Computed substitutions in an antibody Fv against a Bacteroidota CoA-binding domain-containing protein

The target is a CoA-binding domain-containing protein from Bacteroidota, and the sequence used here may be one domain of it. The binder is an antibody Fv. Its heavy and light chain residues carry the prefixes H: and L:, while residues without a prefix belong to the target. Numbering runs sequentially along each chain and follows no antibody scheme.

Target sequence: MTITKANIDIFLTHKNIAVIGASARTKKFGNEVIKELVKKGYAVYPIHLTAETLEGVKCYHSIGELPAEVQSIHISTNNKKANDIIVAAKQKGMTQIWVQQRSENEKTYDLANGVNMITNQCFLMHLGPVKGGHKFHRSIKSFFGKLPK

Starting binder: VH: EVQLQESGPSLVKPSQTLSLTCSVTGDSITSGGWSWIRKFPGNKLEYMGYISSRGGTYYHPSLKSRISITRDTSKNQHYLQLSSVTTEDTATYYCANFRLHYWGEGTLVTVSA VL: DIVLTQSPATLSVTPGDSVSLSCRASQSIFAALHWYQQKSHESPRLLIKYASTLVSGIPSRFSGSGSGTDFTLSINSVETEDFGMYFCQQELIPIYTFGGGTKLEIK

The predicted pose of the binder on its target:
């Protein structure tokens, strides 16, 4: 599966975005995604089973609870859960699905049919108002210094 | 079942503001976003913009300086205002849900002196 | 912007004929393409969502196919109530765009 700049640009035009994989207890990659999206003016819809807020943003407790205008989702859960989340997102009518690198597994690519699925890419690399290489390198160095792969 | 109904004047003079109401029954307007679309003479459809479940708006760039979409959640209504109209704004105006599955009946608005 | 080009502009057929209507996107829209029918004095009615999924309550003589840039709406054995306008619409980018329409009319 080949990911183009056009695929990434289309994903980033959607200003209502769900984020699943953030934690209330510890800072995970999904927590940083929520924070950076809010800074960039996106309307962020965190999904968490029990938390009422994450990073100061109101949570939803399932994909089914999301408003219809939420057509995109960033997934940074463990790879066992990612495919079920993709299925639920497609059933909800979402057309923009970012599977954060290391959240996908062998079956993930079979689920890409019919949607703009971004895989094997670091979301934060592409999000900035400046070209992402500079911020990406800094973010990766910070991430590697705090969490194992 | 979700039902939508447009209402407002059918005739507007050039330079005035076109104002339309969409009344929604069968669902809360805070459960999702709502769209306005118009169909020009000649069957050309144009997506005008939407208001999200959180009240945020997004407008077609060509209309951005003249359009306002607002809502009153207590009345379960959303509204379209289009300022400084010309005869080229003559169209049938529709409200719809965000995914364009449910449409209102449409209302023809003629802009003429 | 994503331009949708529908062809033909008008399709004249006899009831019982089978027909295909074309919609072409200026760039890949994956399967984010929907088909609507609009009869005179009615609002648009959704027939097919996501290129090929038939909407509940729509007759099975309607079907959709395609992905990427080329899409087809097919009507197997046109009935008299099927005459009217048909529009495609993309849902990939929030400034949604519509095709120019195909008028299906009686020959």
């Amino acid at each position: 599966m080949t990911i183009t700049k056009a695929n990434i640009d289309i994903f980033l035009t959607h200003k209502n975005i769900a984020v699943i994989g953030a934690s209330a207890r510890t800072k995970k990659f999904g927590n940083e995604v929520i924070k950076e999206l809010v800074k960039k003016g996106y309307a962020v819809y965190p999904i968490h089973l029990t938390a009422e807020t994450l990073e100061g943003v109101k949570c939803y407790h399932s994909i089914g609870e999301l408003p219809a205008e939420v057509q995109s989702i960033h997934i940074s859960t463990n790879n066992k859960k990612a495919n079920d989340i993709i299925v639920a997102a497609k059933q909800k009518g979402m057309t923009q699905i970012w599977v954060q690198q290391r959240s996908e597994n062998e079956k993930t690519y079979d689920l890409a049919n019919g949607v703009n699925m971004i895989t094997n890419q670091c979301f934060l690399m592409h999000l900035g108002p400046v070209k992402g290489g500079h911020k990406f390198h800094r973010s990766i160095k910070s991430f590697f210094g705090k969490l194992p792969k | 079942e979700v039902q939508l109904q447009e209402s407002g004047p059918s005739l507007v003079k050039p330079s005035q503001t076109l104002s339309l109401t969409c009344s929604v029954t069968g669902d809360s307007i805070t459960s999702g976003g709502w769209s306005w679309i118009r169909k020009f003479p000649g069957n050309k459809l144009e997506y005008m913009g939407y208001i999200s479940s959180r009240g945020g708006t997004y407008y077609h760039p060509s209309l951005k300086s003249r359009i306002s979409i607002t809502r009153d959640t207590s009345k379960n209504q959303h509204y379209l205002q289009l300022s400084s109209v010309t005869t080229e704004d003559t169209a049938t105006y529709y409200c719809a849900n965000f995914r364009l599955h449910y449409w209102g009946e449409g209302t023809l608005v003629t802009v003429s002196a | 912007d994503i331009v949708l080009t529908q062809s033909p502009a008008t399709l004249s057929v006899t009831p019982g004929d089978s027909v295909s209507l074309s919609c072409r996107a200026s760039q890949s829209i994956f399967a984010a393409l929907h088909w609507y029918q609009q009869k005179s004095h009615e609002s648009p009615r959704l027939l097919i969502k996501y290129a090929s999924t038939l909407v509940s309550g729509i007759p099975s003589r309607f079907s959709g196919s395609g992905s990427g840039t080329d899409f087809t709406l097919s009507i197997n054995s046109v009935e008299t109530e099927d005459f009217g306008m048909y529009f495609c619409q993309q849902e990939l980018i929030p400034i949604y765009t519509f095709g120019g329409g195909t008028k299906l009319e009686i020959k």

The site combines several surfaces. Asn7, Ile10, Thr13 and Lys92 lie in helices; Asn16, Ala43, Val44, Tyr45, Gln96 and Asn116 lie in strands; and loops supply His14, Lys15, Val57, Tyr60, Pro67, Ala68, Glu69, Gln71, Gly93, Thr95, Gly114 and Val115. It therefore offers hydrophobic patches, exposed backbone, and both acidic and basic side chains. Structures and binding effects alike are model predictions, and experiments might show something different.

In the starting model, the heavy chain covers the Pro67 to Gln71 loop and reaches Val44 and Tyr45, while the light chain covers Ile10, His14 and the Gly114 to Asn116 stretch. Each trial below is compared with the template, the best design so far.

Trial 1 pairs H:S53A in CDR-H2 with L:L92K in CDR-L3. Engineered into the template together, these replacements are predicted to loosen binding to the target greatly, so the template stays as it is. In the template, H:Ser53 packs against Pro67 and hydrogen-bonds to Glu69 through both its backbone and its side chain. L:Leu92 packs against Ile10, and its backbone bonds to His14. The variant has no reliable modelled interface to set against these contacts. Alanine lacks the serine hydroxyl, and lysine brings a charge to a hydrophobic contact, so either change could plausibly contribute; the trial does not separate them.

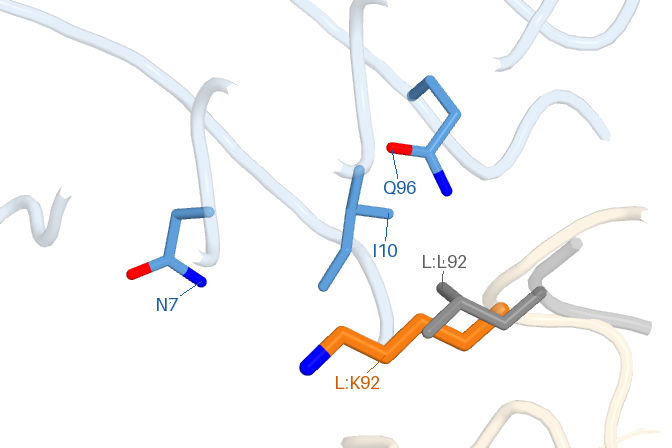
Close-up of L:L92K with target residues Asn7, Ile10 and Gln96; the old side chain is gray, the new one orange and the target's residues blue. Dashes in these pictures mark polar contacts in a single prediction; the discussion ignores those that don't recur across predictions.

Trial 2 makes the single replacement H:F98Y, in CDR-H3. The target is predicted to associate with this variant less readily than with the template, which is retained. H:Phe98 packs against Ala68, Glu69 and Gln71, and H:Tyr98 keeps all three contacts. Elsewhere, H:Arg54 gains a hydrogen bond to the backbone of Lys58, but H:Arg99 loses its bond to the backbone of Lys92, and L:Ala31 loses its backbone bond to Gly114. The added hydroxyl has no listed partner, so its polarity may be a cost here.

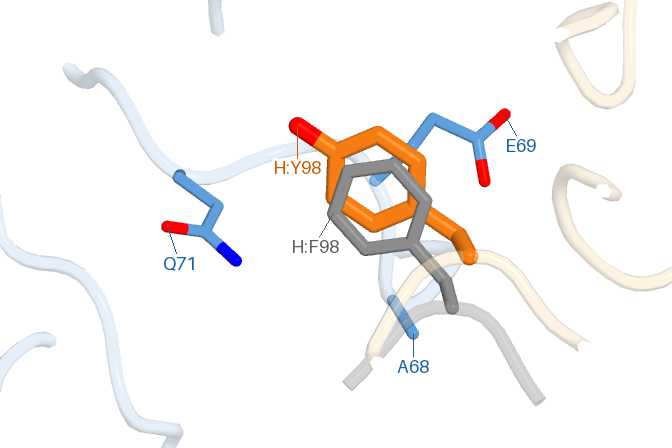
Close-up of H:F98Y with target residues Ala68, Glu69 and Gln71.

Trial 3 combines H:S31W in CDR-H1 with H:S53Y in CDR-H2. Bearing both replacements, the binder is predicted to bind the target much less strongly, and the template is unchanged. H:Ser31 sits at the margin, only just reaching Pro67, whereas H:Ser53 is engaged with Pro67 and Glu69. No dependable interface is modelled for the variant. Two large aromatic side chains in place of two small ones may simply be too bulky, though the pair cannot show which matters more.

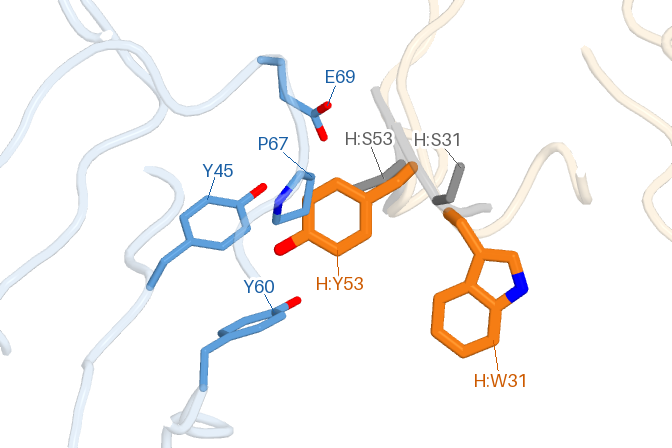
Close-up of H:S53Y and H:S31W, with the variant laid onto the earlier design's pose, and target residues Tyr45, Tyr60, Pro67 and Glu69.

Trial 4 joins H:F98M in CDR-H3 to L:F30L in CDR-L1. Together they yield a binder that, compared to the template, is expected to grip the target about as firmly; the template is kept. H:Met98 retains packing on Glu69 but not on Ala68 or Gln71, and L:Leu30 keeps Asn116 but not Val115. Contacts also shift nearby: H:Ser53 gains a hydrogen bond to Tyr45 and H:Arg54 engages Lys58, while H:Ser52 loses its packing on Glu69, and H:Arg99 and L:Ala31 each lose a hydrogen bond. Both new side chains remain hydrophobic, which may help explain the similar prediction.

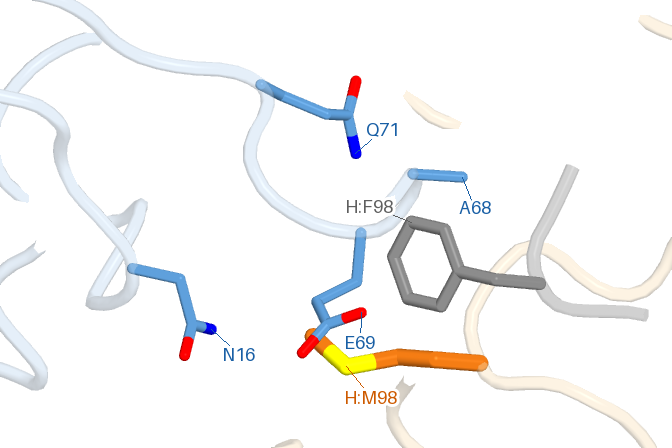
Close-up of H:F98M with target residues Asn16, Ala68, Glu69 and Gln71.

Trial 5 returns to the same CDR-H3 position with H:F98S alone. What follows for binding is a predicted impairment, and the template carries on unaltered. H:Ser98 still packs on Glu69 but no longer on Ala68 or Gln71. H:Arg99 gains packing on Gln71 yet loses its hydrogen bond to the Lys92 backbone, and L:Glu91 loses its bond to Gln71. Serine is small and polar, so it probably cannot replace the hydrophobic surface that phenylalanine supplies.

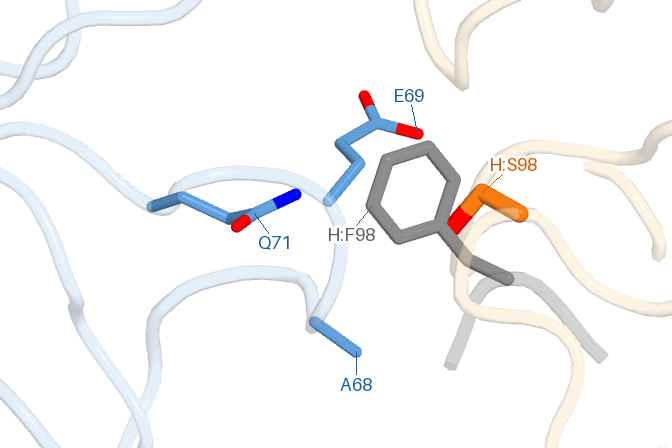
Close-up of H:F98S with target residues Ala68, Glu69 and Gln71.

Trial 6 introduces H:G32D, in CDR-H1. Once this replacement is in the sequence, affinity is predicted to be higher, and the variant becomes the new template. H:Gly32 makes only marginal contact with Pro67, Ala68 and Glu69. H:Asp32 places a negative charge close to Glu69, which is also negative, and this would ordinarily be unfavorable. The contacts therefore do not explain the gain.

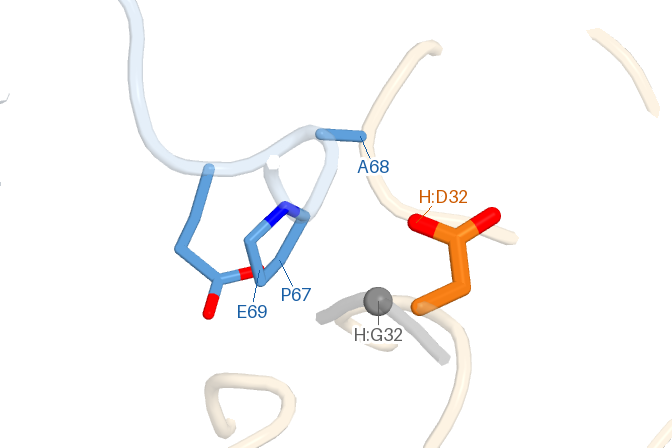
Close-up of H:G32D with target residues Pro67, Ala68 and Glu69.

Trial 7 tests L:F30N, in CDR-L1, on the template that now carries H:Asp32. Engineered into it, the replacement is predicted to loosen binding to the target greatly, and the template stands. L:Phe30 packs against Gly114, Val115 and Asn116; with asparagine, no reliable interface is modelled. Asparagine is smaller and polar, so the likely cost is the loss of hydrophobic, aromatic surface against this stretch.

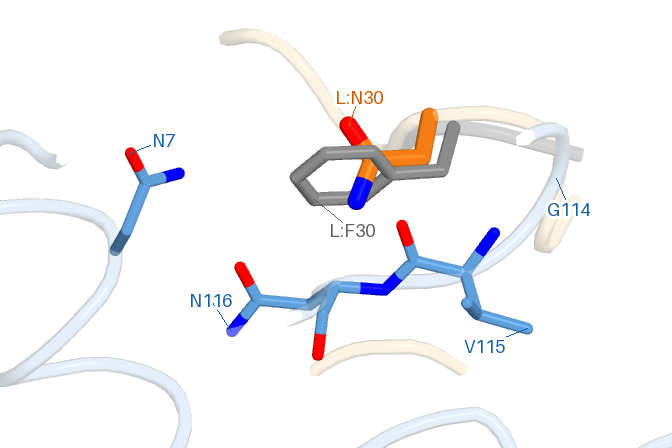
Close-up of L:F30N with target residues Asn7, Gly114, Val115 and Asn116.

Trial 8 changes two CDR-L3 residues that both face Gln71, through L:E91I and L:Y96F. The target is predicted to associate with this variant more readily than with the template, so both replacements are carried forward. L:Glu91 and L:Tyr96 each hydrogen-bond to Gln71. Afterwards, L:Ile91 bonds to Gln71 through its backbone, and L:Phe96 makes only slight contact with it. H:Asp32 gains a hydrogen bond to the Ala68 backbone, while H:Arg99 loses bonds to the backbones of Ala68 and Gly93. Less polar side chains may suit this part of the interface, but the two contributions are not separated.

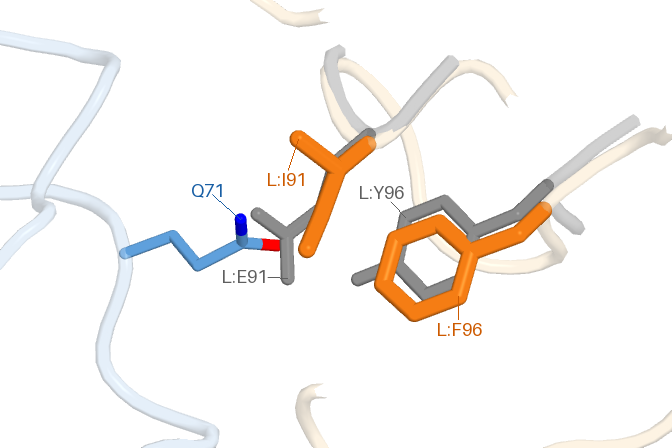
Close-up of L:E91I and L:Y96F with target residue Gln71.

Trial 9 places histidine at two positions, H:S52H in CDR-H2 and L:F96H in CDR-L3. Bearing both, the binder is predicted to bind the target much less strongly, and the template from trial 8 remains. H:Ser52 packs on Glu69, and L:Phe96 lightly touches Gln71. No trustworthy interface is modelled for the double variant. Histidine is bulkier than serine and more polar than phenylalanine, so either position could be responsible.

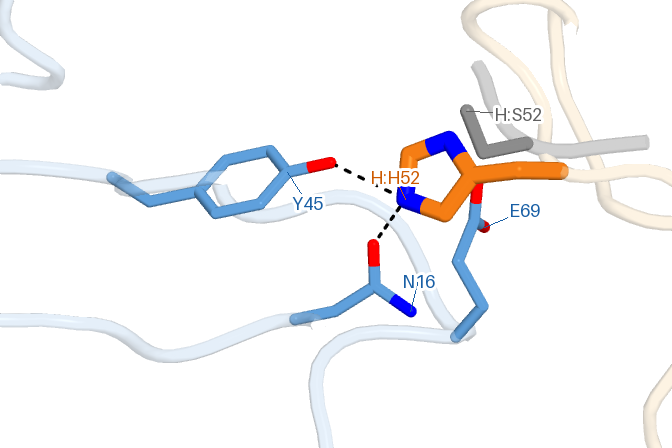
Close-up of H:S52H with target residues Asn16, Tyr45 and Glu69.

Trial 10 makes one replacement, H:R54S, in CDR-H2. It yields a binder that, compared to the template, is expected to grip the target far less firmly, and it is not adopted. H:Arg54 hydrogen-bonds to the backbone of Val44 and packs on Tyr45. H:Ser54 has only faint contact with Tyr45 and Glu69. A hydrogen bond from H:Arg99 to the Ala68 backbone appears as the one from H:Asp32 disappears. Serine is probably too short to do the work of the long arginine side chain.

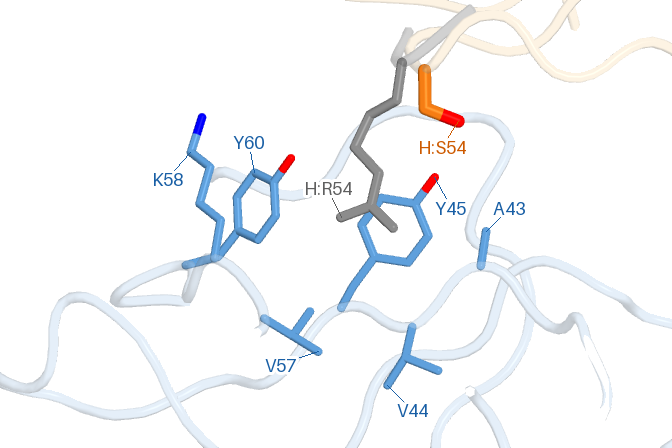
Close-up of H:R54S with target residues Ala43, Val44, Tyr45, Val57, Lys58 and Tyr60.

Trial 11 combines H:R99F in CDR-H3 with L:A31G in CDR-L1. What follows for binding is a predicted impairment, leaving the template in place. H:Arg99 packs on Ala68 and Gly93 and hydrogen-bonds to the Lys92 backbone; H:Phe99 packs on Ala68 and Gln71 without that bond. L:Gly31 keeps the backbone bond to Gly114 but loses the packing there. Phenylalanine's side chain cannot form arginine's hydrogen bond, which may contribute, although the glycine change is not ruled out.

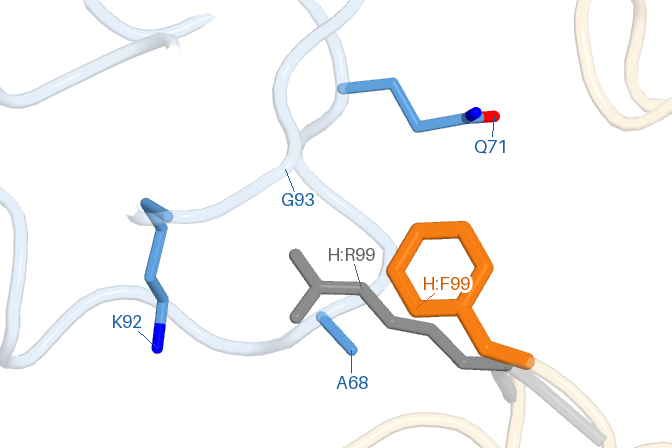
Close-up of H:R99F with target residues Ala68, Gln71, Lys92 and Gly93.

Trial 12 brings back L:F30L, this time by itself. Once it is in the sequence, affinity is predicted to be lower, and phenylalanine is retained. L:Leu30 still packs on Gly114, Val115 and Asn116, but the neighboring L:Ala31 loses both its backbone hydrogen bond to Gly114 and its packing there. The loss of the aromatic ring may matter. Trial 4, however, paired the same replacement with H:F98M in an earlier template with little predicted change, so the effect may depend on context.

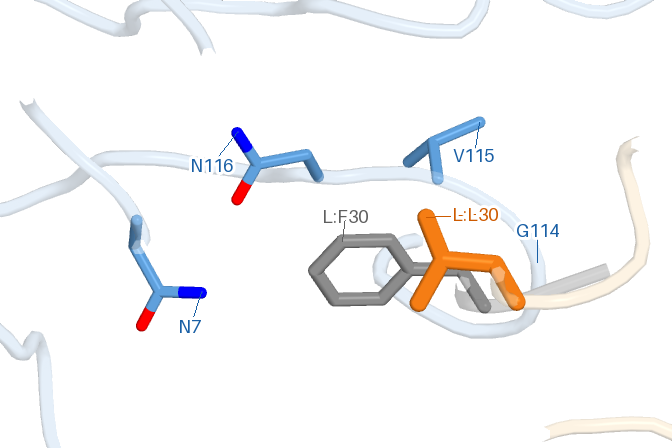
Close-up of L:F30L with target residues Asn7, Gly114, Val115 and Asn116.

Trial 13 replaces a marginal CDR-H1 residue through H:S31F. Engineered into the template, it is predicted to roughly preserve binding to the target, and serine is kept. Both H:Ser31 and H:Phe31 make only slight contact with Pro67. With so little contact before or after, a small effect is unsurprising.

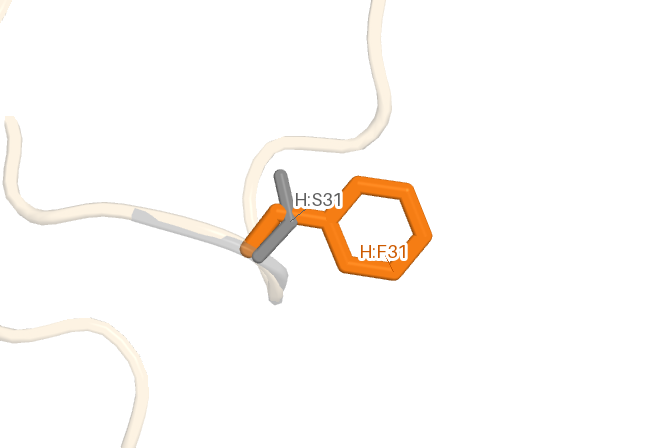
Close-up of H:S31F, with no target residue close enough to be drawn.

Trial 14 alters CDR-H1 twice, with H:S31K and H:G33Q. The target is predicted to associate with this variant far less readily than with the template, which stays unchanged. H:Gly33 hydrogen-bonds to Glu69 through its backbone, while H:Ser31 is peripheral. The variant has no well-defined modelled interface. Glutamine adds a sizeable side chain where glycine has none, which may disturb the close contact, but lysine's share remains unknown.

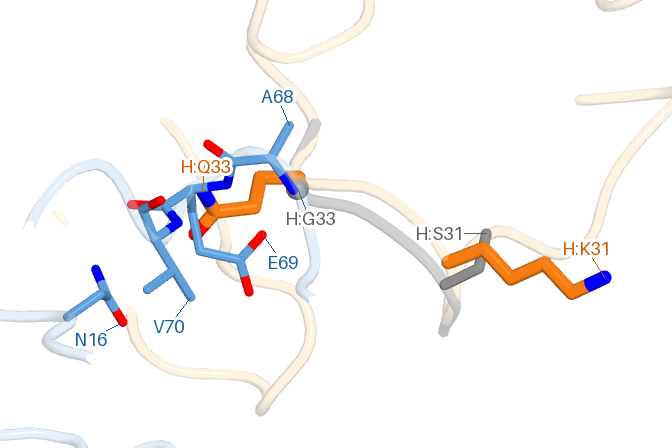
Close-up of H:G33Q and H:S31K, with the variant laid onto the earlier design's pose, and target residues Asn16, Ala68, Glu69 and Val70.

Trial 15 isolates a CDR-H2 position with H:S53G. Bearing this replacement, the binder is predicted to bind the target less strongly, so serine remains in the template. H:Gly53 keeps the backbone hydrogen bond to Glu69 but loses the side-chain bond and the packing on Pro67. H:Arg99 gains a hydrogen bond to the Ala68 backbone. The result is consistent with a useful role for the small, polar serine side chain.

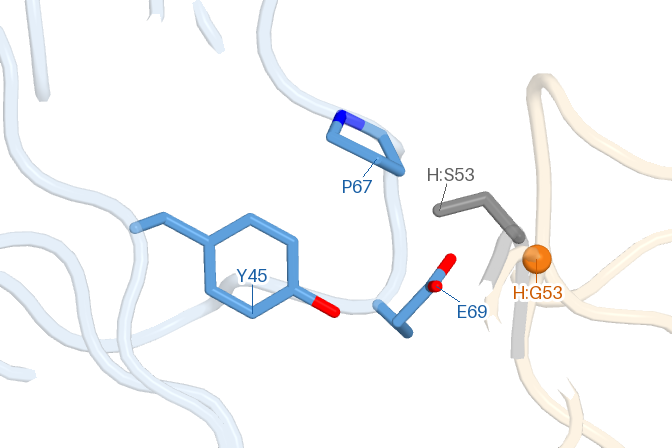
Close-up of H:S53G with target residues Tyr45, Pro67 and Glu69.

Trial 16 pairs L:I91L with L:L92F, both in CDR-L3. Together they yield a binder that, compared to the template, is expected to grip the target about as firmly, and neither is adopted. L:Leu91 keeps the backbone bond to Gln71. L:Phe92 keeps its contacts with Ile10 and His14, and adds packing on Gln96 and Asn116 and a backbone hydrogen bond to Gln96. These extra contacts bring no clear predicted gain, and the model does not show why.

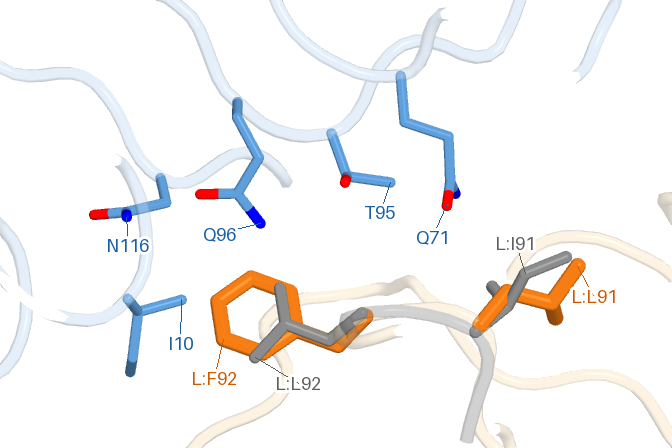
Close-up of L:L92F and L:I91L with target residues Ile10, Gln71, Thr95, Gln96 and Asn116.

The best design overall is therefore the template set in trial 8, which carries H:G32D, L:E91I and L:Y96F and is predicted to bind better than the starting binder.

Final binder: VH: EVQLQESGPSLVKPSQTLSLTCSVTGDSITSDGWSWIRKFPGNKLEYMGYISSRGGTYYHPSLKSRISITRDTSKNQHYLQLSSVTTEDTATYYCANFRLHYWGEGTLVTVSA VL: DIVLTQSPATLSVTPGDSVSLSCRASQSIFAALHWYQQKSHESPRLLIKYASTLVSGIPSRFSGSGSGTDFTLSINSVETEDFGMYFCQQILIPIFTFGGGTKLEIK

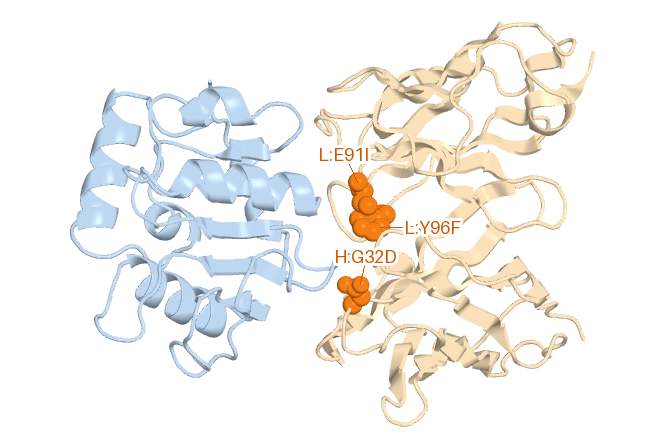
The whole final complex, with the target pale blue, the binder pale orange, and the side chains that differ from the start shown as orange spheres.

Taken together, the predictions favor a binder that meets the Pro67 to Gln71 loop with a hydrophobic residue at H:98 and a small, hydroxyl-bearing one at H:53. At H:98, phenylalanine is preferred to tyrosine or serine; methionine held up only alongside L:F30L. At H:53, glycine alone is predicted to weaken binding, while alanine and tyrosine appeared only in pairs that fared much worse. Aspartate at H:32 is favored despite its proximity to Glu69, for reasons the contacts leave open.

Arginine at H:54 has the clearest support among the polar contacts, since shortening it to serine is predicted to be very costly. Arginine at H:99 is also worth keeping, though its only test included a second change. Glycine at H:33 and serine at H:52 are prudent choices on similarly entangled evidence. H:31 is more permissive: phenylalanine is tolerated there, while tryptophan and lysine were tried only in company.

On the light chain, an aromatic residue at L:30 suits the Gly114 to Asn116 stretch, where asparagine is strongly disfavored and leucine, by itself, is less favorable. L:92 appears to want a hydrophobic side chain facing Ile10; phenylalanine is tolerated together with L:I91L, whereas lysine appeared in a much weaker pair. Near Gln71, isoleucine at L:91 and phenylalanine at L:96 are favored as a pair. The main things to avoid are truncating H:Arg54, placing a small polar residue at L:30, and assuming that more modelled contacts mean stronger binding.